# Designing a minibinder for a bacterial antibiotic biosynthesis monooxygenase

The target is a bacterial antibiotic biosynthesis monooxygenase: MNPTDIHVIIRYRAQPGQAETALRELAALVTVVRREERDCTGIIIVQRDEDPCDFTLLETWTSREAYAGPHLQTPHIQAFKARAGGFMAGAPEITYWREGCRV

The starting binder has 79 residues: NLEGLSEEERRRALRELFYRRAKFLRDVTAQDLREPPSEALRKQFAKDLKALAREYFSDEEEYEEVLREIEEPARRVLQ

Co-folded model of the target and the binder:
């Protein structure tokens, strides 16, 4: 992971009772991303300890444009967007961050 | 789970699921691009809807009737 990589934090909330489905679907999606998209340098999916419907994806990319442009146009992302309303409560919150410090 | 659901319950479940999927797709696309969903995305959505409707209804006439009933409202949500 390069210190100039952009960190993309993506927050989803699963619909009530859909946390297991959401995790399975997200895991399948990020597996394809890591296989198909060399500009993605890492992905961690975490769920809130107190509420497994709260998801955070901690992603790293070579650039913001790689994430916000070609990545969002891939068939696997488009397929996910078409299906995700079945298990996600709403659109994700997406924010972009630069590494400040690593120890 | 469709097992044990009446025909009316399956229609309602599919309609609700389709609406939720359409709304999410529209919201996410507006968030990402400030534009309506692309043709490719709409085609993927339609493909997924047909697959779901066939899972919910196996009879050909019933499937086509339900699909027509649901497609038009969802198309408007995607606009």
């Amino acid at each position: 992971m390069n210190p100039t990589d952009i960190h993309v934090i993506i927050r989803y909330r699963a619909q009530p009772g859909q946390a297991e489905t959401a995790l399975r679907e997200l895991a399948a999606l990020v597996t394809v991303v890591r296989r198909e998209e060399r500009d993605c340098t890492g992905i961690i999916i975490v769920q809130r300890d107190e509420d497994p419907c709260d998801f955070t994806l901690l992603e790293t990319w070579t650039s913001r444009e790689a994430y916000a442009g070609p990545h969002l146009q891939t068939p696997h992302i488009q397929a996910f967007k078409a299906r995700a309303g079945g298990f996600m409560a709403g659109a994700p919150e997406i924010t972009y961050w630069r590494e400040g410090c690593r120890v | 789970n469709l097992e044990g659901l009446s025909e009316e319950e399956r229609r309602r479940a599919l309609r609700e699921l389709f609406y939720r999927r359409a709304k999410f797709l529209r919201d996410v696309t507006a968030q990402d691009l400030r534009e309506p969903p692309s043709e490719a995305l709409r085609k993927q959505f339609a493909k997924d809807l047909k697959a779901l409707a066939r899972e919910y209804f196996s009879d050909e006439e019933e499937y086509e009737e339900v699909l027509r009933e649901i497609e038009e409202p969802a198309r408007r949500v995607l606009q």

The site on the target combines a helical stretch from R64 to G86, a loop containing M88, G90, A91 and P92, and strand residues including Y12, I94 and Y96. It offers positive charges at R64 and K81, amides at Q73 and Q78, and nonpolar surface at A68, L72 and I94.

Every structure here is generated by a model, and every outcome is computed from those structures, not measured. Each mutant is made from the running best, initially the starting binder, and compared with it.

## The binder's helices and the loop after helix 1

Problem: The model cannot place the starting binder reliably on the target, so its residues have no assignable contacts. What does P73A in its helix 3 do?

Solution: Predicted binding is about the same, and the mutation is dropped. Alanine generally suits a helix better than proline, but the placement stays uncertain.

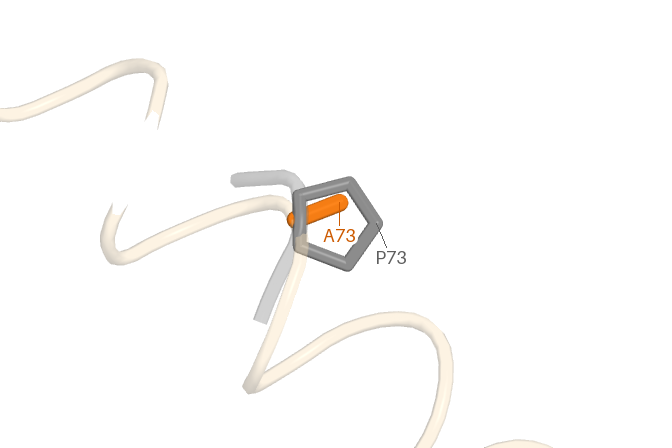
Binder mutation P73A is shown with the old side chain gray and the new one orange; target residues, blue in close-ups, are too distant to appear. The close-ups each come from a single predicted structure, whose polar contacts are dashed; the text goes by what most predictions agree on, which may be fewer bonds.

Problem: Q31W puts a large aromatic ring in binder helix 1, replacing a glutamine with no known partner. How does the mutant fare?

Solution: It is less likely to bind, by the model, and is set aside. With no dependable pose, contacts cannot explain why.

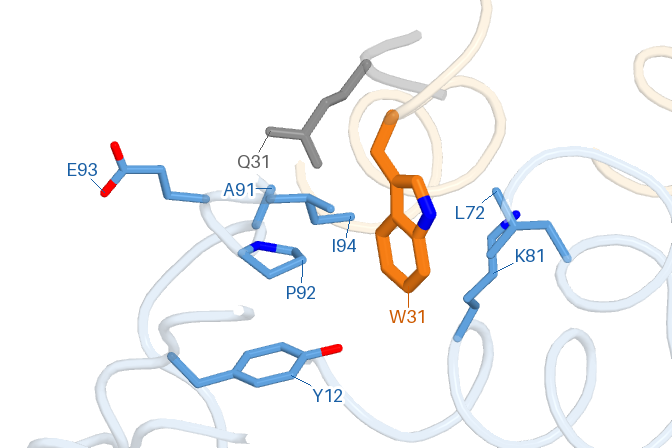
Binder mutation Q31W is shown with target residues including Y12, L72, K81, P92 and I94.

Problem: D32N in binder helix 1 and D48Q in helix 2 turn acids with unknown contacts into neutral amides. What follows?

Solution: Predicted binding hardly moves, and neither is kept. Removing these charges together does not settle the binder on the target.

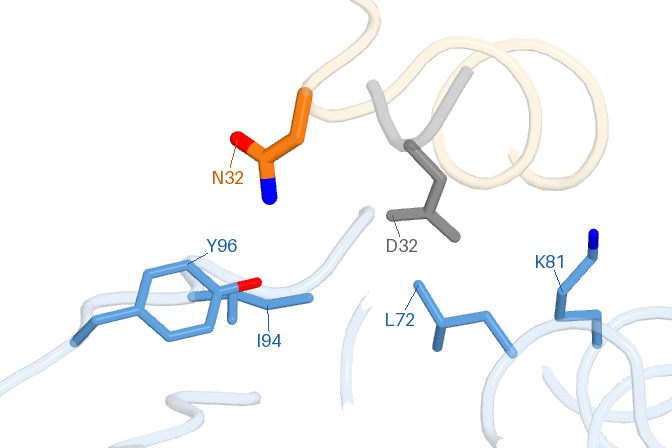
Binder mutation D32N appears with target L72, K81, I94 and Y96.

Problem: F24Y adds a hydroxyl in binder helix 1, and A40D adds a charge in helix 2. Neither old residue has established contacts. What is the effect?

Solution: The mutant is about as likely to bind, by the model. Its position remains unresolved, and the running best stands.

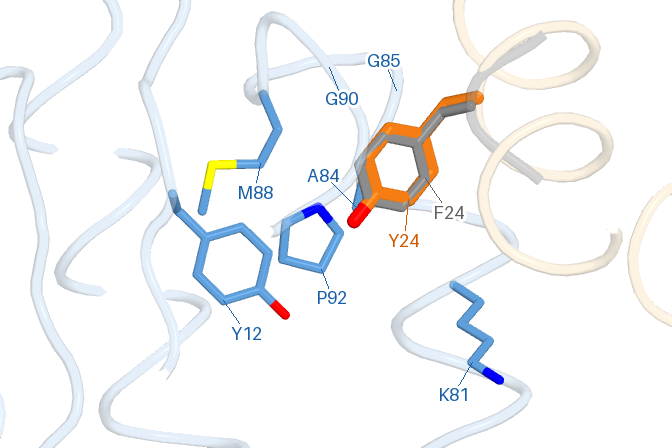
Binder mutation F24Y is drawn with target residues including K81, A84, G85, M88 and G90.

Problem: D27I makes a position in binder helix 1 nonpolar, while L41N makes one in helix 2 polar. Their original partners are unknown. What happens?

Solution: Predicted binding is weaker, so both are discarded. The pose is still doubtful, and their effects cannot be separated.

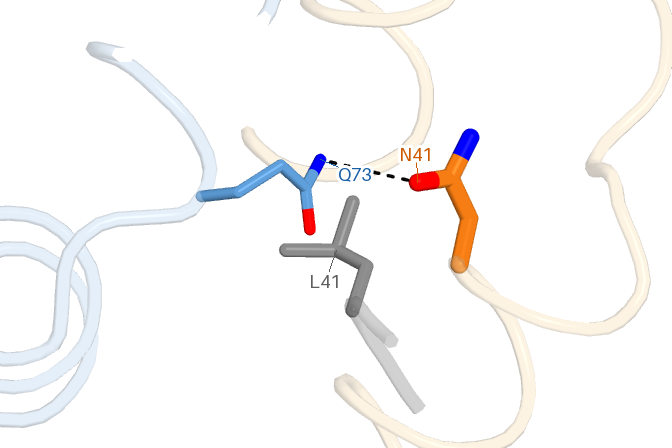
Binder mutation L41N is shown near target Q73, with the old binder laid onto the new pose.

Problem: Q31W is now paired with L33M, also in helix 1 of the unplaced binder. How does the pair compare with the running best?

Solution: The model finds this mutant less likely to bind, and it is dropped. Both mutants carrying W31 fare worse, which suggests that tryptophan is unwelcome there, though no reliable contacts show why.

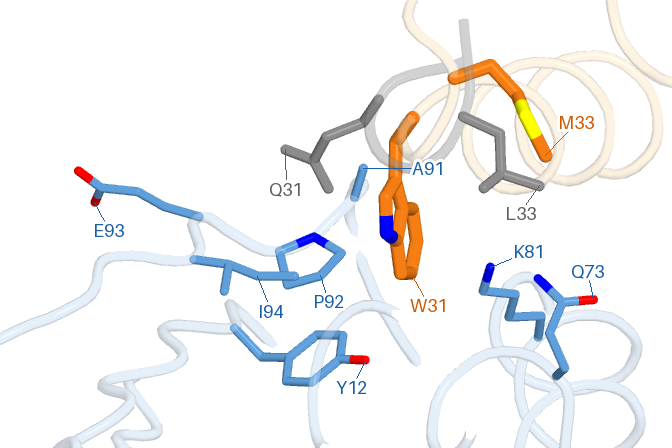
Binder mutations Q31W and L33M appear with target residues including Q73, K81, P92 and I94.

Problem: R20M removes a positive charge from binder helix 1, and Q31D adds a negative one, again where contacts are undefined. What results?

Solution: Predicted binding weakens, and neither is retained. No clear pose emerges. Losing binder Q31 may be the recurring cost, but R20M could also contribute.

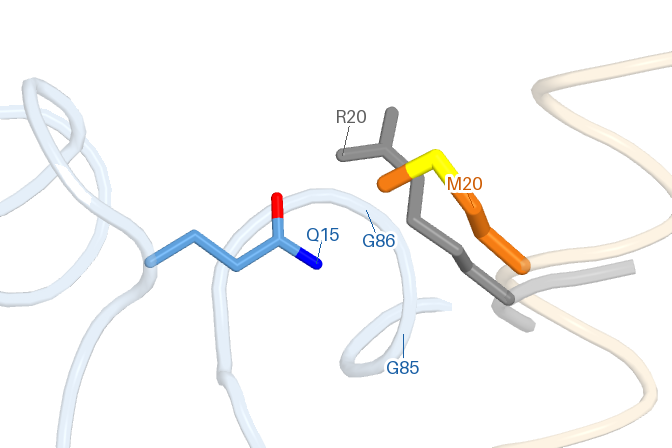
Binder mutation R20M is shown with target Q15, G85 and G86.

Problem: N1G changes the binder's first residue, and A40K puts a positive charge in helix 2. Neither position has a known partner. What does the model say?

Solution: Predicted binding is essentially unchanged, and the placement is still unsure. The starting binder remains the running best.

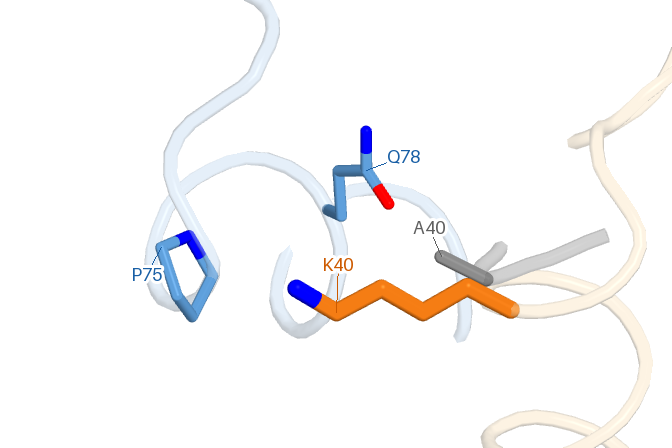
Binder mutation A40K is drawn with target P75 and Q78.

Problem: V28S puts a small polar residue in binder helix 1, and P36Q replaces a proline in the following loop. Neither old residue has assignable contacts. How does this mutant fare?

Solution: It is far more likely to bind, by the model, and becomes the running best. The binder now has a defined pose, with S28 against target K81 and Q36 hydrogen bonded to the backbone of target G69. Serine may fit beside the lysine better than branched valine, and removing proline may let the loop adjust. Neither mutation can be credited alone.

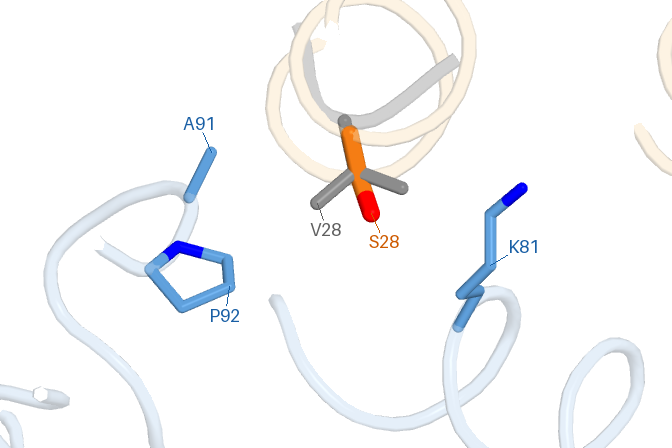
Binder mutation V28S appears with target K81, A91 and P92.

## The face meeting target R64, Q78, K81 and G85

Problem: Binder S28 rests against target K81. What does lengthening it through S28Q do?

Solution: The modelled interface deteriorates, so serine stays. Glutamine still touches target K81 and also reaches P92. The added contact brings no net benefit, perhaps because this space suits only a small side chain.

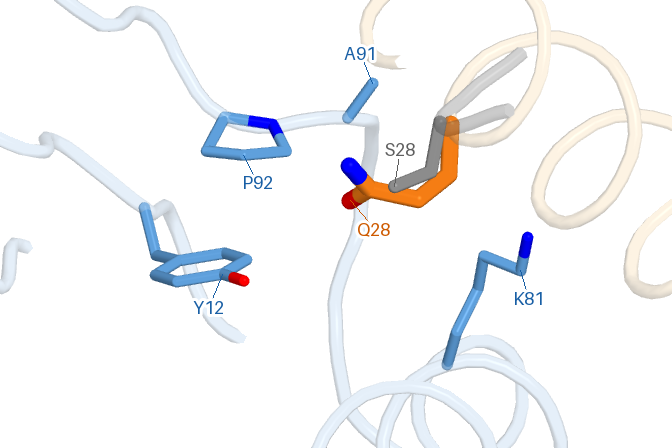
Binder mutation S28Q is shown with target Y12, K81, A91 and P92.

Problem: Q44 in binder helix 2 lies against target Q78. What happens when Q44L makes it nonpolar?

Solution: Predicted binding holds level, and the mutation is not adopted. Leucine contacts target Q73 as well as Q78, suggesting that this position can supply packing without an amide.

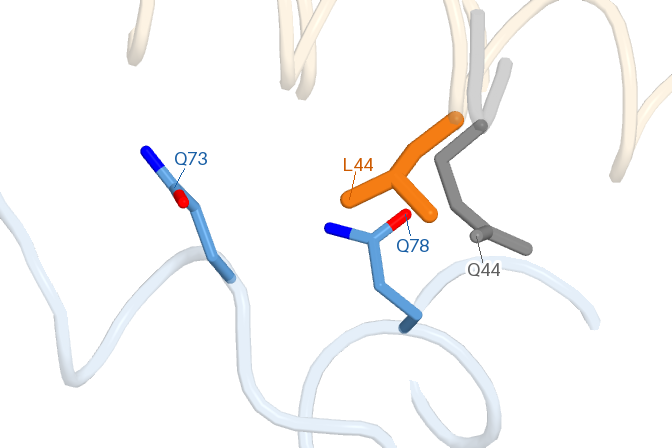
Binder mutation Q44L is drawn with target Q73 and Q78.

Problem: Binder R21 in helix 1 hydrogen bonds to the backbone of target A82 and lies over G85 and G86, while binder A40 in helix 2 grazes target Q73. What do R21E and A40S do together?

Solution: The modelled interface is about as good as before, and the running best stands. Binder E21 still covers both glycines, and S40 just brushes target Q73. The bond to target A82 disappears, as does the one from binder Q36 to target G69, so neither seems essential.

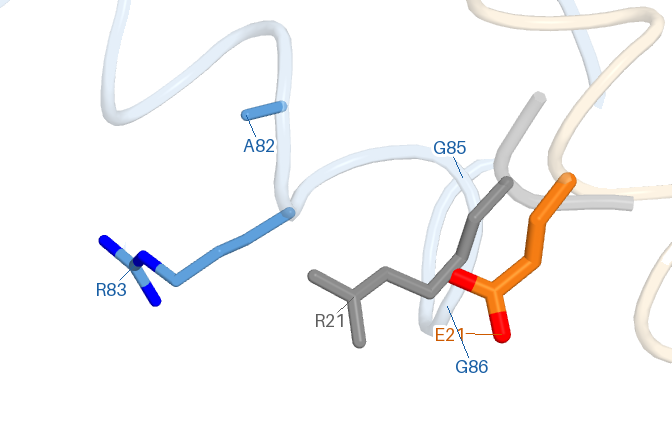
Binder mutation R21E appears with target A82, R83, G85 and G86.

Problem: In binder helix 1, S28 touches target K81, while E35 forms a salt bridge with target R64 and packs against A68 and Y96. What follows when S28F and E35Y make both aromatic?

Solution: Predicted binding is weaker, and both are dropped. Binder F28 contacts target K81 and P92. Binder Y35 lies against target R64 and Y96 and hydrogen bonds to the I94 backbone, but the salt bridge is gone. Either the lost charge pair or bulk at position 28, as suspected for S28Q, could be responsible.

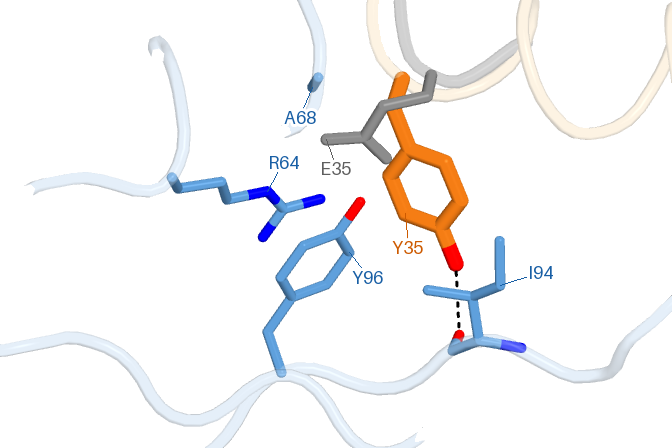
Binder mutation E35Y is shown with target R64, A68, I94 and Y96.

## The binder's N-terminal region and the edges near target Q78 and G85

Problem: Binder N1, at the chain's start, and R12, in helix 1, make no consistent contact with the target. What is the effect of N1S with R12E?

Solution: Predicted binding is stronger, and this mutant becomes the running best. Neither new residue holds a steady contact either, so contacts do not explain the gain. The charge reversal might ease repulsion within the arginine-rich helix, but it is not tested separately.

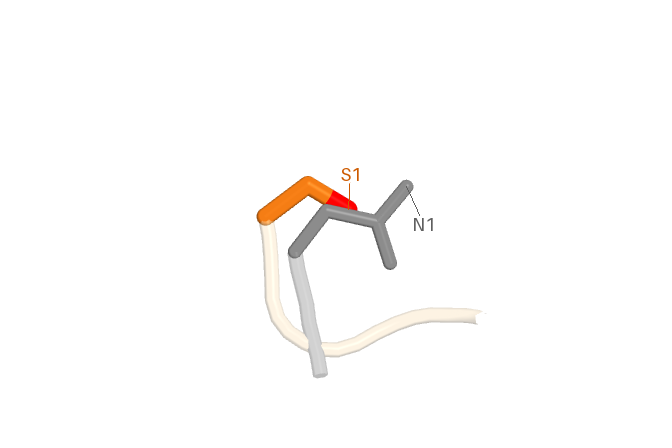
Binder mutation N1S is shown with no target residue near enough to draw.

Problem: D48 in binder helix 2 only skims target Q78. What does exchanging its carboxylate for an amide, D48N, do?

Solution: The modelled interface improves, and D48N joins the running best. Binder N48 hydrogen bonds to target Q78. Asparagine can both donate and accept hydrogen bonds, which may make it the better partner here. The gain comes although binder S28 loses its packing against target K81, binder T29 its hydrogen bond to that lysine, and binder Q36 its bond to target G69. The earlier amide, D48Q, brings no gain, but it is longer and comes with D32N in an unplaced binder.

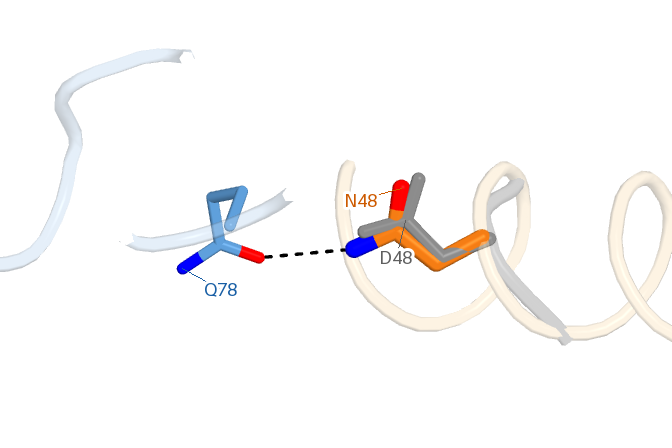
Binder mutation D48N is drawn with target Q78.

Problem: Binder R20 in helix 1 lightly touches target Q15 and G85, and binder Q44 in helix 2 rests on target Q78. How does a mutant with R20S and Q44H fare?

Solution: Predicted binding is far weaker, and neither mutation is kept. Binder S20 hydrogen bonds to the backbone of target G85, H44 still meets target Q78, and binder S28 gains a hydrogen bond to target K81. These contacts do not account for the drop. Arginine's length or charge may matter, or histidine may fit poorly where leucine is tolerated.

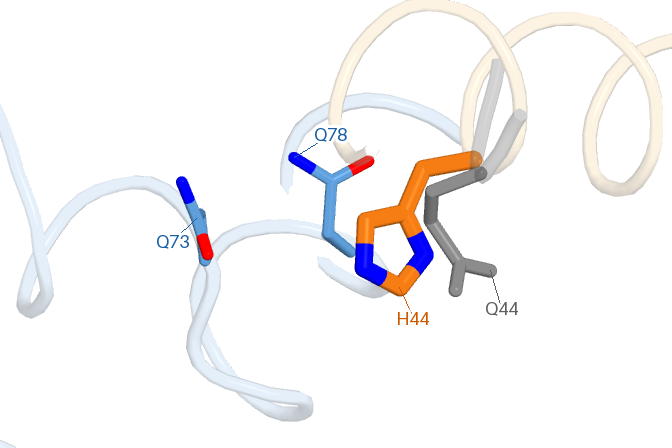
Binder mutation Q44H appears with target Q73 and Q78.

## The whole interface

The best design overall carries N1S, R12E, V28S, P36Q and D48N: SLEGLSEEERREALRELFYRRAKFLRDSTAQDLREQPSEALRKQFAKNLKALAREYFSDEEEYEEVLREIEEPARRVLQ

Its predicted binding is far stronger than the starting binder's, and the model places it with confidence.

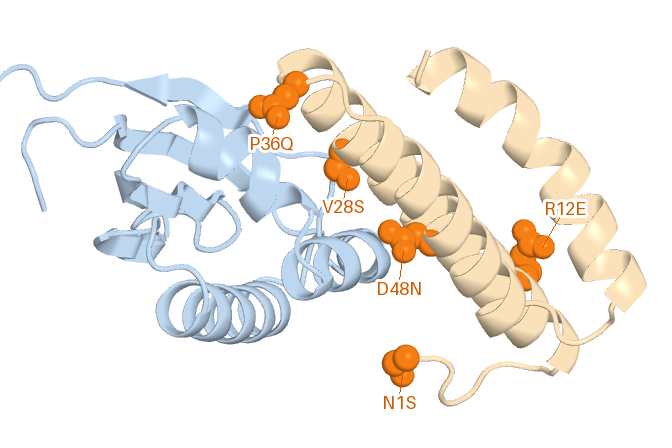
The final complex shows the target in pale blue and the binder in pale orange, with side chains that differ from the start as orange spheres.

The predictions favor a binder whose helix 1 carries most of the interface. The aromatic ring of binder F24 lies against target K81, A84, G85, M88, G90 and A91, with nonpolar binder L25 also on K81. Acidic binder residues D32 and E35 pair with target K81 and R64, respectively. Binder Q31 hydrogen bonds to the backbone of target P92 and packs against I94. Binder R21 bonds to the backbone of target A82, though glutamate appears tolerated there. Most of these roles are read from the modelled structure, not from isolated mutations.

Beyond that helix, binder Q36 touches target A68, binder S38 and L41 meet target Q73, and binder Q44 and N48 engage target Q78. The predictions favor a short neutral amide at binder position 48, accept glutamine or leucine at 44, and prefer a small serine at 28 together with glutamine at 36. Away from the interface, they favor N1S with R12E.

They disfavor larger side chains at binder position 28, tryptophan at 31, and the pairs D27I with L41N, R20M with Q31D, S28F with E35Y, and especially R20S with Q44H. On this target, an added contact does not by itself mean stronger predicted binding.